Interviewer: The target is a DUF1476 domain-containing protein from Cohaesibacter: MTTFDNREFGYEAKFAHDQEVIFRATARRNKLIAHWAADKLGFIEEEAGKYADLMIRNSLKVSDDDDVVHRILEDFRNHGMPWSEHRIRQKLSHFMSIALGEVTASA

The starting nanobody, numbered sequentially along its chain, is: QLQLVESGGGLVQAGGSMRLSCAASGSISNYQMGWHRQAPGKQRELVAAIKGGKTAYDDSVKGRFTISRDNTKNTVYLQMNSLKVEDTAVYYCARVDFGYYSPSLYWGQGTQVTVSS

Co-folded model of the target and the binder:
Amino acid sequence: MTTFDNREFGYEAKFAHDQEVIFRATARRNKLIAHWAADKLGFIEEEAGKYADLMIRNSLKVSDDDDVVHRILEDFRNHGMPWSEHRIRQKLSHFMSIALGEVTASA
Amino acid sequence: QLQLVESGGGLVQAGGSMRLSCAASGSISNYQMGWHRQAPGKQRELVAAIKGGKTAYDDSVKGRFTISRDNTKNTVYLQMNSLKVEDTAVYYCARVDFGYYSPSLYWGQGTQVTVSS
């Protein structure tokens, strides 16, 4: 009974913690890229906030990285800014790195 | 359907001034309005935006361009001073409308501004 593998308990706790960190970082990443996209689209003041809130609300419903990228691509295209999907995905990766840093620093 | 009609473009010498107008067929008072431009071979870019009493400008035009509006005439203006050859572009008026899933813009047909040296 005292021979429990502490690494097994630590592994399960670390897995759950890692999933929570990923979840929180993903939410933070989506907020960051939404505000960045609003700035690029030229939304000012409350309009920038409206855009960010819309993006965050829609991404929570679908919970899909491809959905976030494709929404930004469509919005940019409709504003005469046909950025490549590759460039948007680079931005997403950049913001994920920042978000992971913020979440792990505060946890 | 909302229509936006730009006017006031044309040919001007570098250092000169020009005023663009955008007449809307409907209300603009509760919307972000803006001027965008597209130079040959480039993507369309925001020049200036206005919502309520707040304005924003692209860095390349700050201090030279002024956006304003007259809500009673449903008209937006762009005063362009100290014009440079690099300001040569088609200028488009836009109204921002937020839809259920994403924002959209209503665009005018554009007015050509050509700055000669």

Designer: Every structure and outcome here is a computed prediction, untested by experiment.

Interviewer: The first trial is Q32->N, in the binder's CDR1. The glutamine hydrogen-bonds to the backbone of target G42 and I44 and rests against E47. What happens?

Designer: It underperforms the starting design badly in silico, and no reliable pose emerges. Asparagine has the same amide on a shorter arm, so it probably struggles to reach that backbone. The starting design remains the template, our best so far.

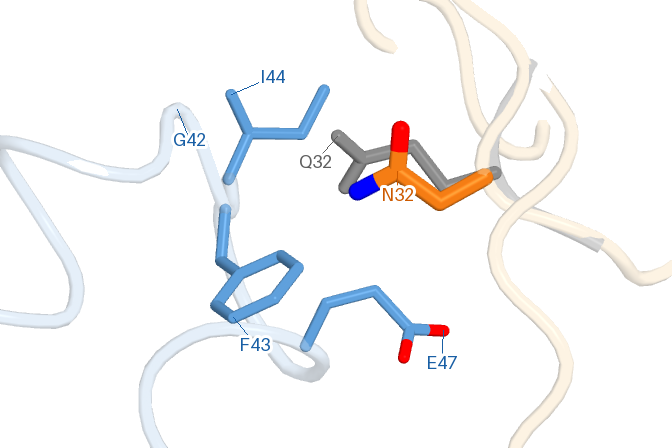
Q32->N overlaid on the earlier pose, with the old side chain gray, the new one orange, and target G42, F43, I44 and E47 blue. Only one of the repeated predictions is pictured each time, with dashes for its possible hydrogen bonds; a bond that most other predictions lack is treated as absent in the text.

Interviewer: What about T55->D in CDR2, where the threonine only grazes target I44?

Designer: The calculation is indifferent, so the template stands. Aspartate grazes I44 too, apparently too peripheral for its charge to matter.

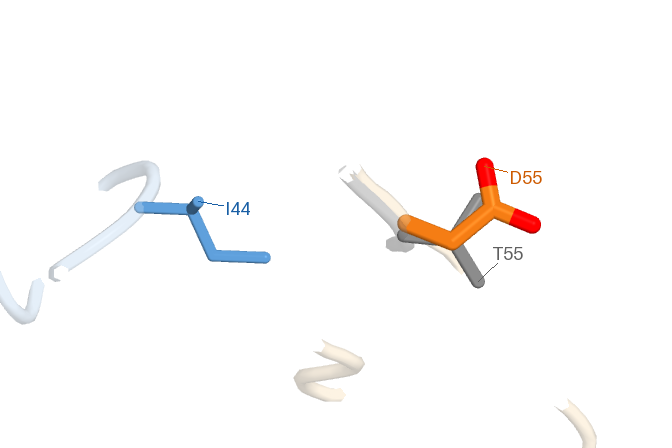
T55->D beside target I44.

Interviewer: In CDR3, binder V96 sits against target F43. How does V96->G fare?

Designer: It is strongly disfavored by the calculation, which cannot place the binder with confidence. Removing the side chain likely leaves a cavity beside the aromatic ring.

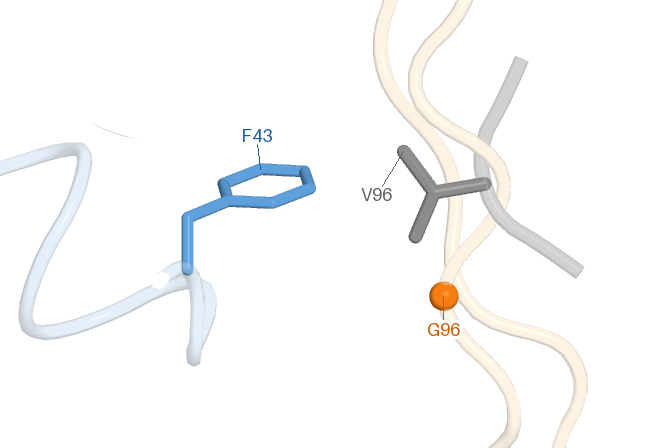
V96->G beside target F43.

Interviewer: And Y100->G? That CDR3 tyrosine makes a backbone hydrogen bond to target R57.

Designer: It ties with the template and is not kept. Glycine merely brushes target L54, which suggests that neither the ring nor that bond is essential.

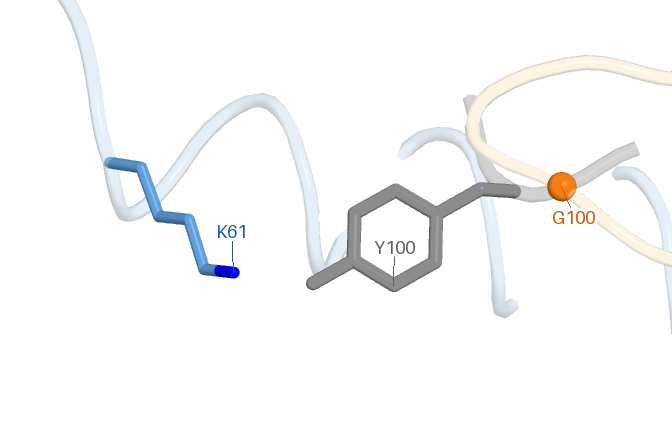
Y100->G with target K61.

Interviewer: Binder A49, in CDR2, lies against target I44. What does A49->Y do?

Designer: It is predicted to destabilize the complex severely. There is no dependable pose to inspect, but tyrosine may simply be too large for the space.

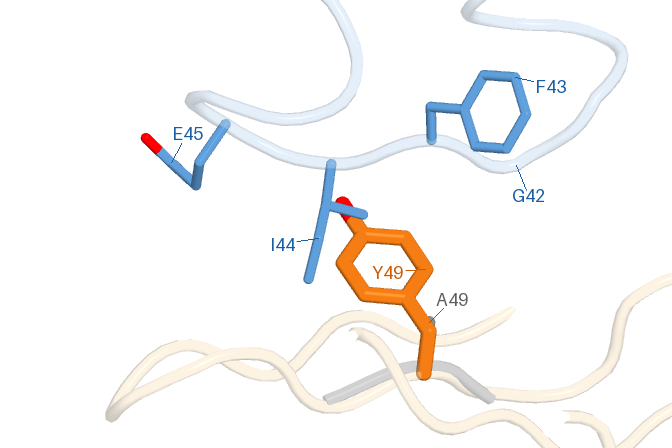
A49->Y overlaid on the earlier pose, with target G42, F43, I44 and E45.

Interviewer: Back at binder T55, on the fringe of target I44, what comes of T55->F?

Designer: Predicted binding is about the same, and threonine stays. Even this large ring hardly reaches I44.

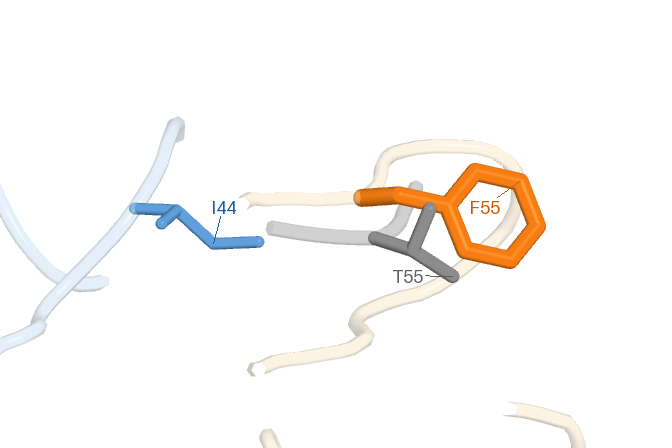
T55->F beside target I44.

Interviewer: How about Y100->N, at the position whose backbone bonds to target R57?

Designer: It comes out level, leaving the template unchanged. Asparagine skims target L54, and binder K51 loses its packing against target I44 at no evident cost.

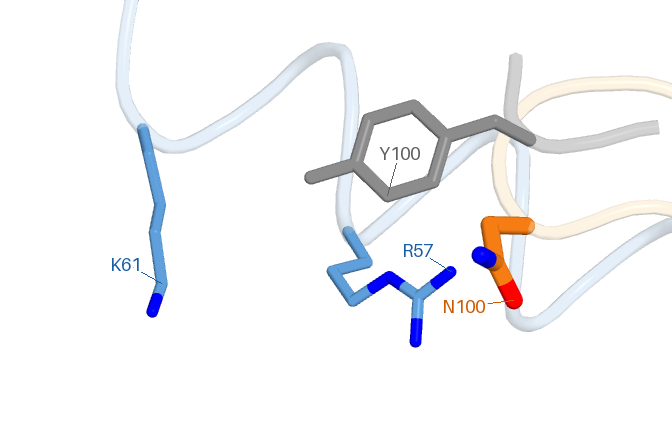
Y100->N with target R57 and K61.

Interviewer: I50->S changes a CDR2 residue in marginal contact with target I44. What is the result?

Designer: It is neither favored nor disfavored, so isoleucine remains. Serine keeps the faint contact, while binder K51 again slips off I44. Position 50 seems to contribute little directly.

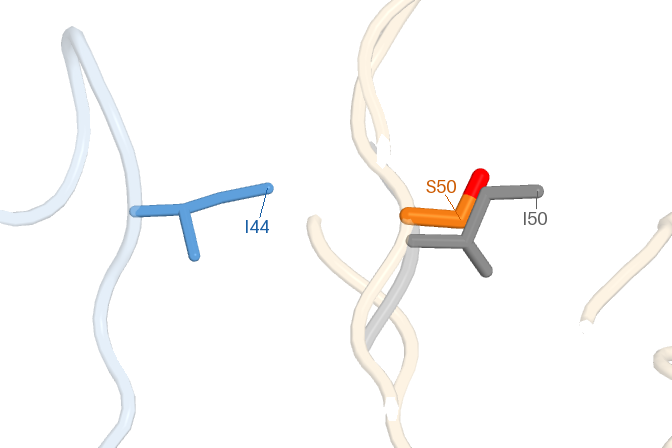
I50->S beside target I44.

Interviewer: Binder K54, also in CDR2, leans on target E45. What about K54->F?

Designer: It matches the template in silico and is not adopted. Phenylalanine leans on E45 as well, so the positive charge appears dispensable.

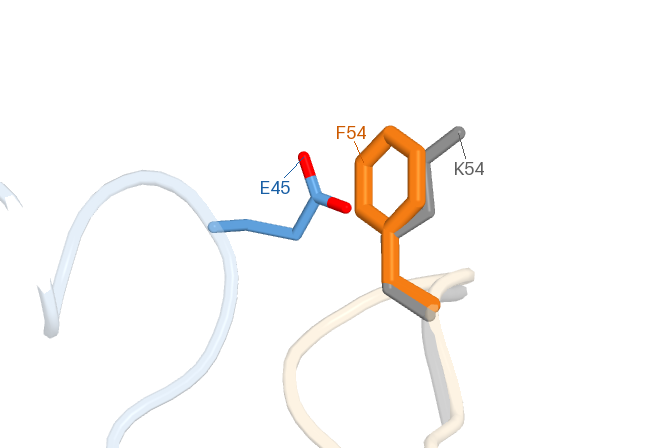
K54->F beside target E45.

Interviewer: What if V96->R replaces the valine that meets target F43?

Designer: That is far inferior by the score, with no credible pose. Given the glycine result, I infer a snug, nonpolar site that tolerates neither a hole nor a long, charged side chain.

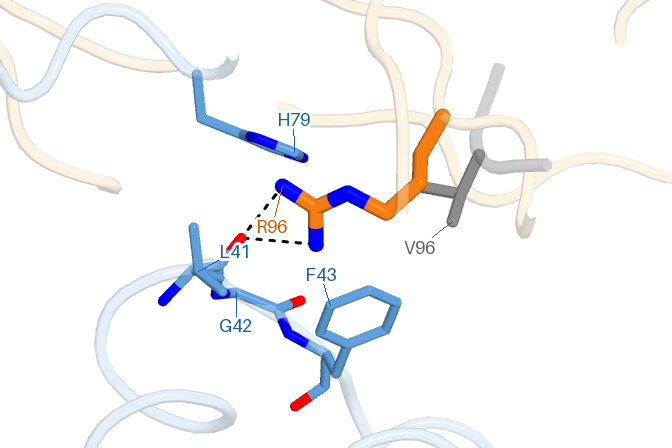
V96->R with target L41, G42, F43 and H79.

Interviewer: Binder A56, in CDR2, touches target I44. How does A56->K compare?

Designer: It outperforms the template in silico and takes its place. Lysine keeps the I44 contact and reaches target D39, forming a salt bridge and a hydrogen bond to its backbone. Elsewhere, binder K51 gains packing against target E47, and binder A49 loses it against I44. The likely benefit is a hydrocarbon stem that covers isoleucine while its charged tip meets an acid.

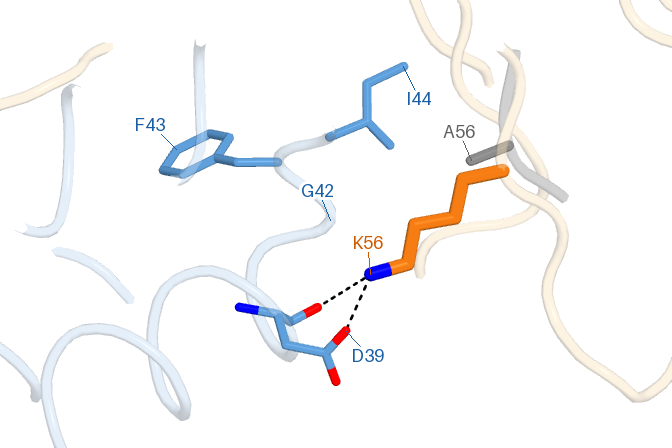
A56->K with target D39, G42, F43 and I44.

Interviewer: In this template, binder Q32 bonds to the backbone of target G42 and I44 and lies against I44 and E47. What does Q32->T give?

Designer: It is predicted to diminish binding sharply, and the binder's placement becomes uncertain. Short, branched threonine presumably cannot span the distance to that loop.

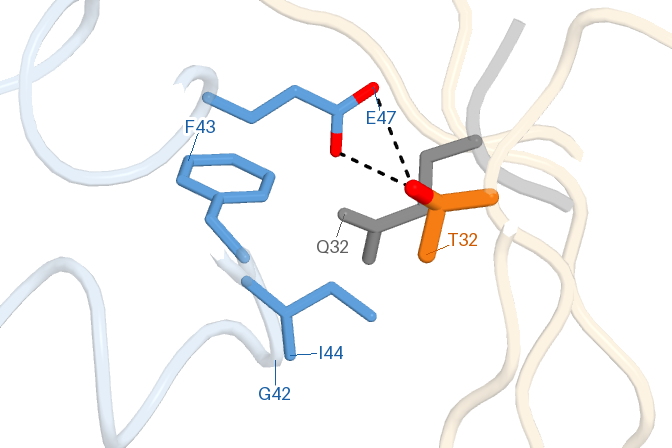
Q32->T with target G42, F43, I44 and E47.

Interviewer: And I50->R, where the isoleucine just skirts target I44?

Designer: The calculation sees no real difference, so the template holds. Arginine also skirts I44, and binder K51 loses its contact there, much as with serine.

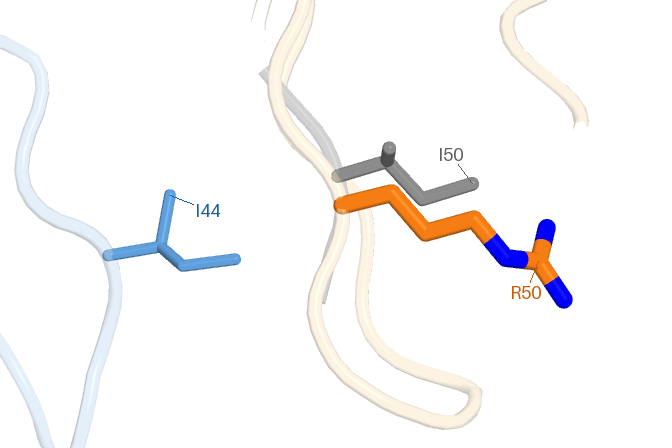
I50->R beside target I44.

Interviewer: Binder L105, in CDR3, rests on target H79. What follows from L105->K?

Designer: It underperforms in silico and is dropped. Lysine still rests on H79, so the contacts don't explain the loss, though partly burying a charge may be costly.

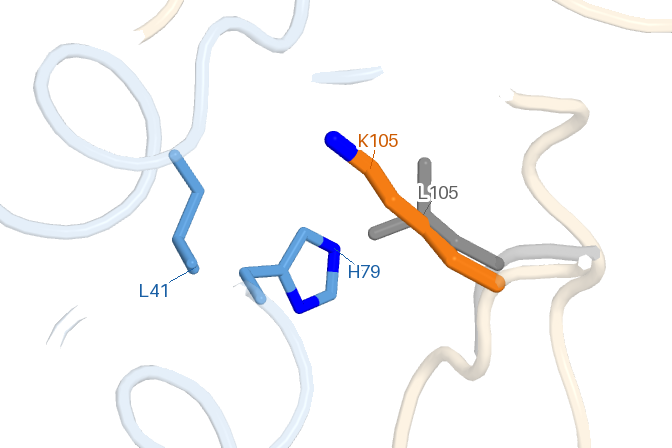
L105->K with target L41 and H79.

Interviewer: What about L105->W, replacing that same leucine against target H79?

Designer: It is predicted to stabilize the complex and joins K56 in the template. Tryptophan spans target L41, F43 and H79. Binder Q32 gains contact with target F43, and binder H36 touches and hydrogen-bonds to target H79. Meanwhile, binder K51 and K54 stop packing against target I44 and E45, respectively, and binder K56 loses its bond to the target D39 backbone. Broader cover of a largely nonpolar patch probably outweighs those losses.

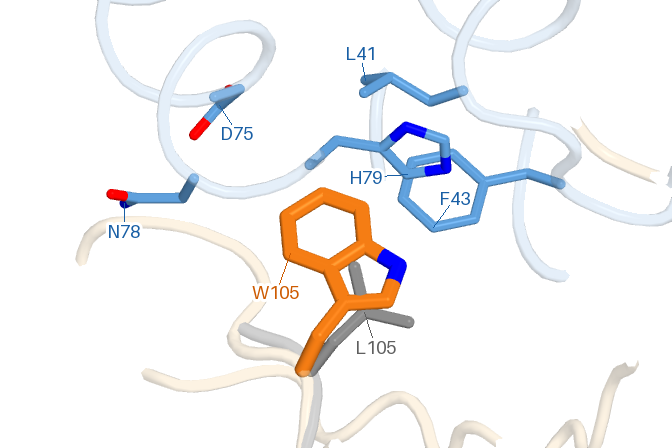
L105->W with target L41, F43, D75, N78 and H79.

Interviewer: Binder F98, in CDR3, nestles among target F43, E47, K50 and Y51. How does F98->A do?

Designer: It is disfavored by the calculation, so phenylalanine stays. Alanine retains K50 and Y51 and makes a backbone hydrogen bond to E47, but misses F43. Among other shifts, binder P103 also leaves F43, and binder H36 loses its bond to target H79. The ring likely helps seat CDR3 on the target's aromatic residues.

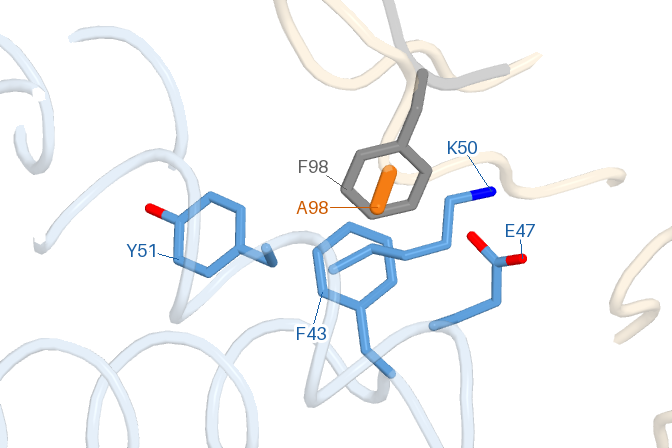
F98->A with target F43, E47, K50 and Y51.

Interviewer: In the current template, binder Y100 only brushes target L54. What does Y100->T change?

Designer: Essentially nothing by the score, and it is not kept. Threonine lightly touches target L54 and N58. As with glycine and asparagine, the side chain seems unimportant.

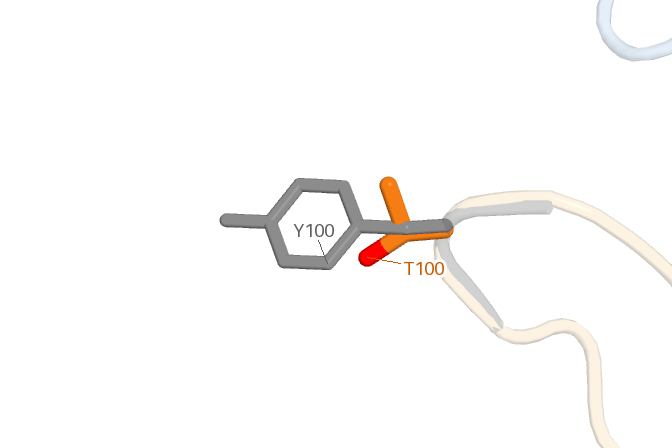
Y100->T, with no target residue near enough to draw.

Interviewer: Q32->N comes up again, with the glutamine now against target F43, I44 and E47 and still bonded to the G42 and I44 backbone. What happens on this template?

Designer: It is far inferior by the score. This time there is a pose: asparagine keeps the I44 hydrogen bond and the E47 contact, but loses the G42 bond and the packing against F43 and I44. That supports the idea that glutamine's length matters.

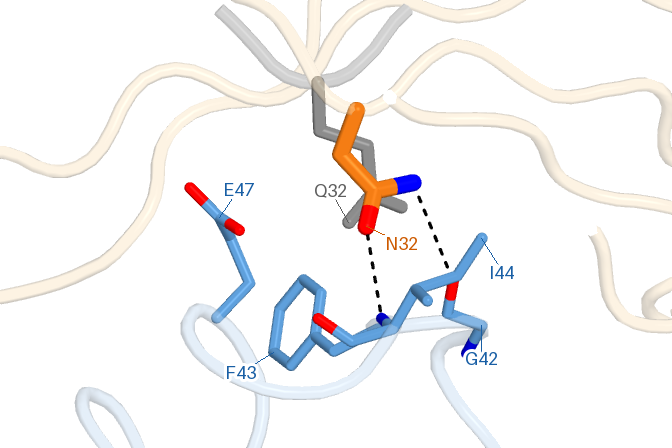
Q32->N with target G42, F43, I44 and E47.

Interviewer: Binder P103, in CDR3, contacts target F43, Y51 and D75. What about P103->Y?

Designer: It is predicted to boost binding and enters the template. Tyrosine preserves those contacts, adds target L54 and hydrogen-bonds to D75, although binder H36 and W105 lose packing against target H79 and L41, respectively. Its ring plausibly fills more of the nonpolar surface, while its hydroxyl suits the neighboring acid.

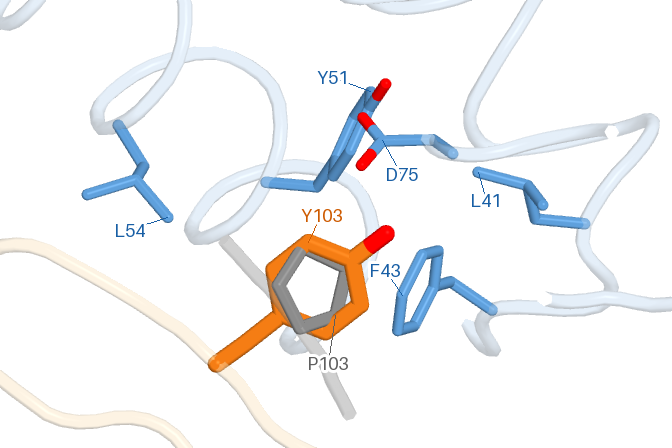
P103->Y with target L41, F43, Y51, L54 and D75.

Interviewer: Which design is best overall?

Designer: The one carrying A56->K, L105->W and P103->Y. It far outperforms the start in silico, though its predicted interface is only moderately confident. Its sequence is: QLQLVESGGGLVQAGGSMRLSCAASGSISNYQMGWHRQAPGKQRELVAAIKGGKTKYDDSVKGRFTISRDNTKNTVYLQMNSLKVEDTAVYYCARVDFGYYSYSWYWGQGTQVTVSS

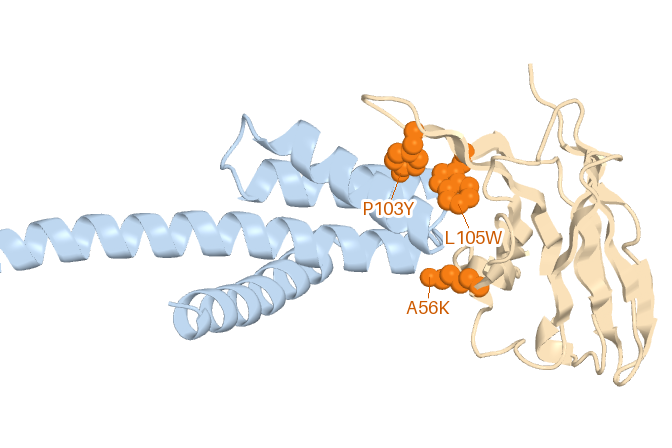
The final complex, with the target pale blue, the binder pale orange, and the mutated side chains K56, Y103 and W105 as orange spheres.

Interviewer: So what does this target want from a binder?

Designer: The predictions favor a close fit around the target's G42, F43 and I44 loop. On the binder, that means glutamine at 32 to reach the loop's backbone, compact nonpolar valine at 96, and aromatic residues around F43: phenylalanine at 98, tyrosine at 103, which also bonds to target D75, and tryptophan at 105, which also covers target H79.

They also favor lysine at binder 56, opposite target D39. Binder K51 pairs with target E46 and E47, and framework residues Q43, R44 and W107 meet the target stretch from H79 to P82, though no trial tests these. Binder positions 50, 54, 55 and 100 tolerate the substitutions tried without gaining from them. The predictions argue against shortening binder 32, putting a bulky ring at 49, using glycine or arginine at 96, stripping the ring from 98, or placing lysine at 105.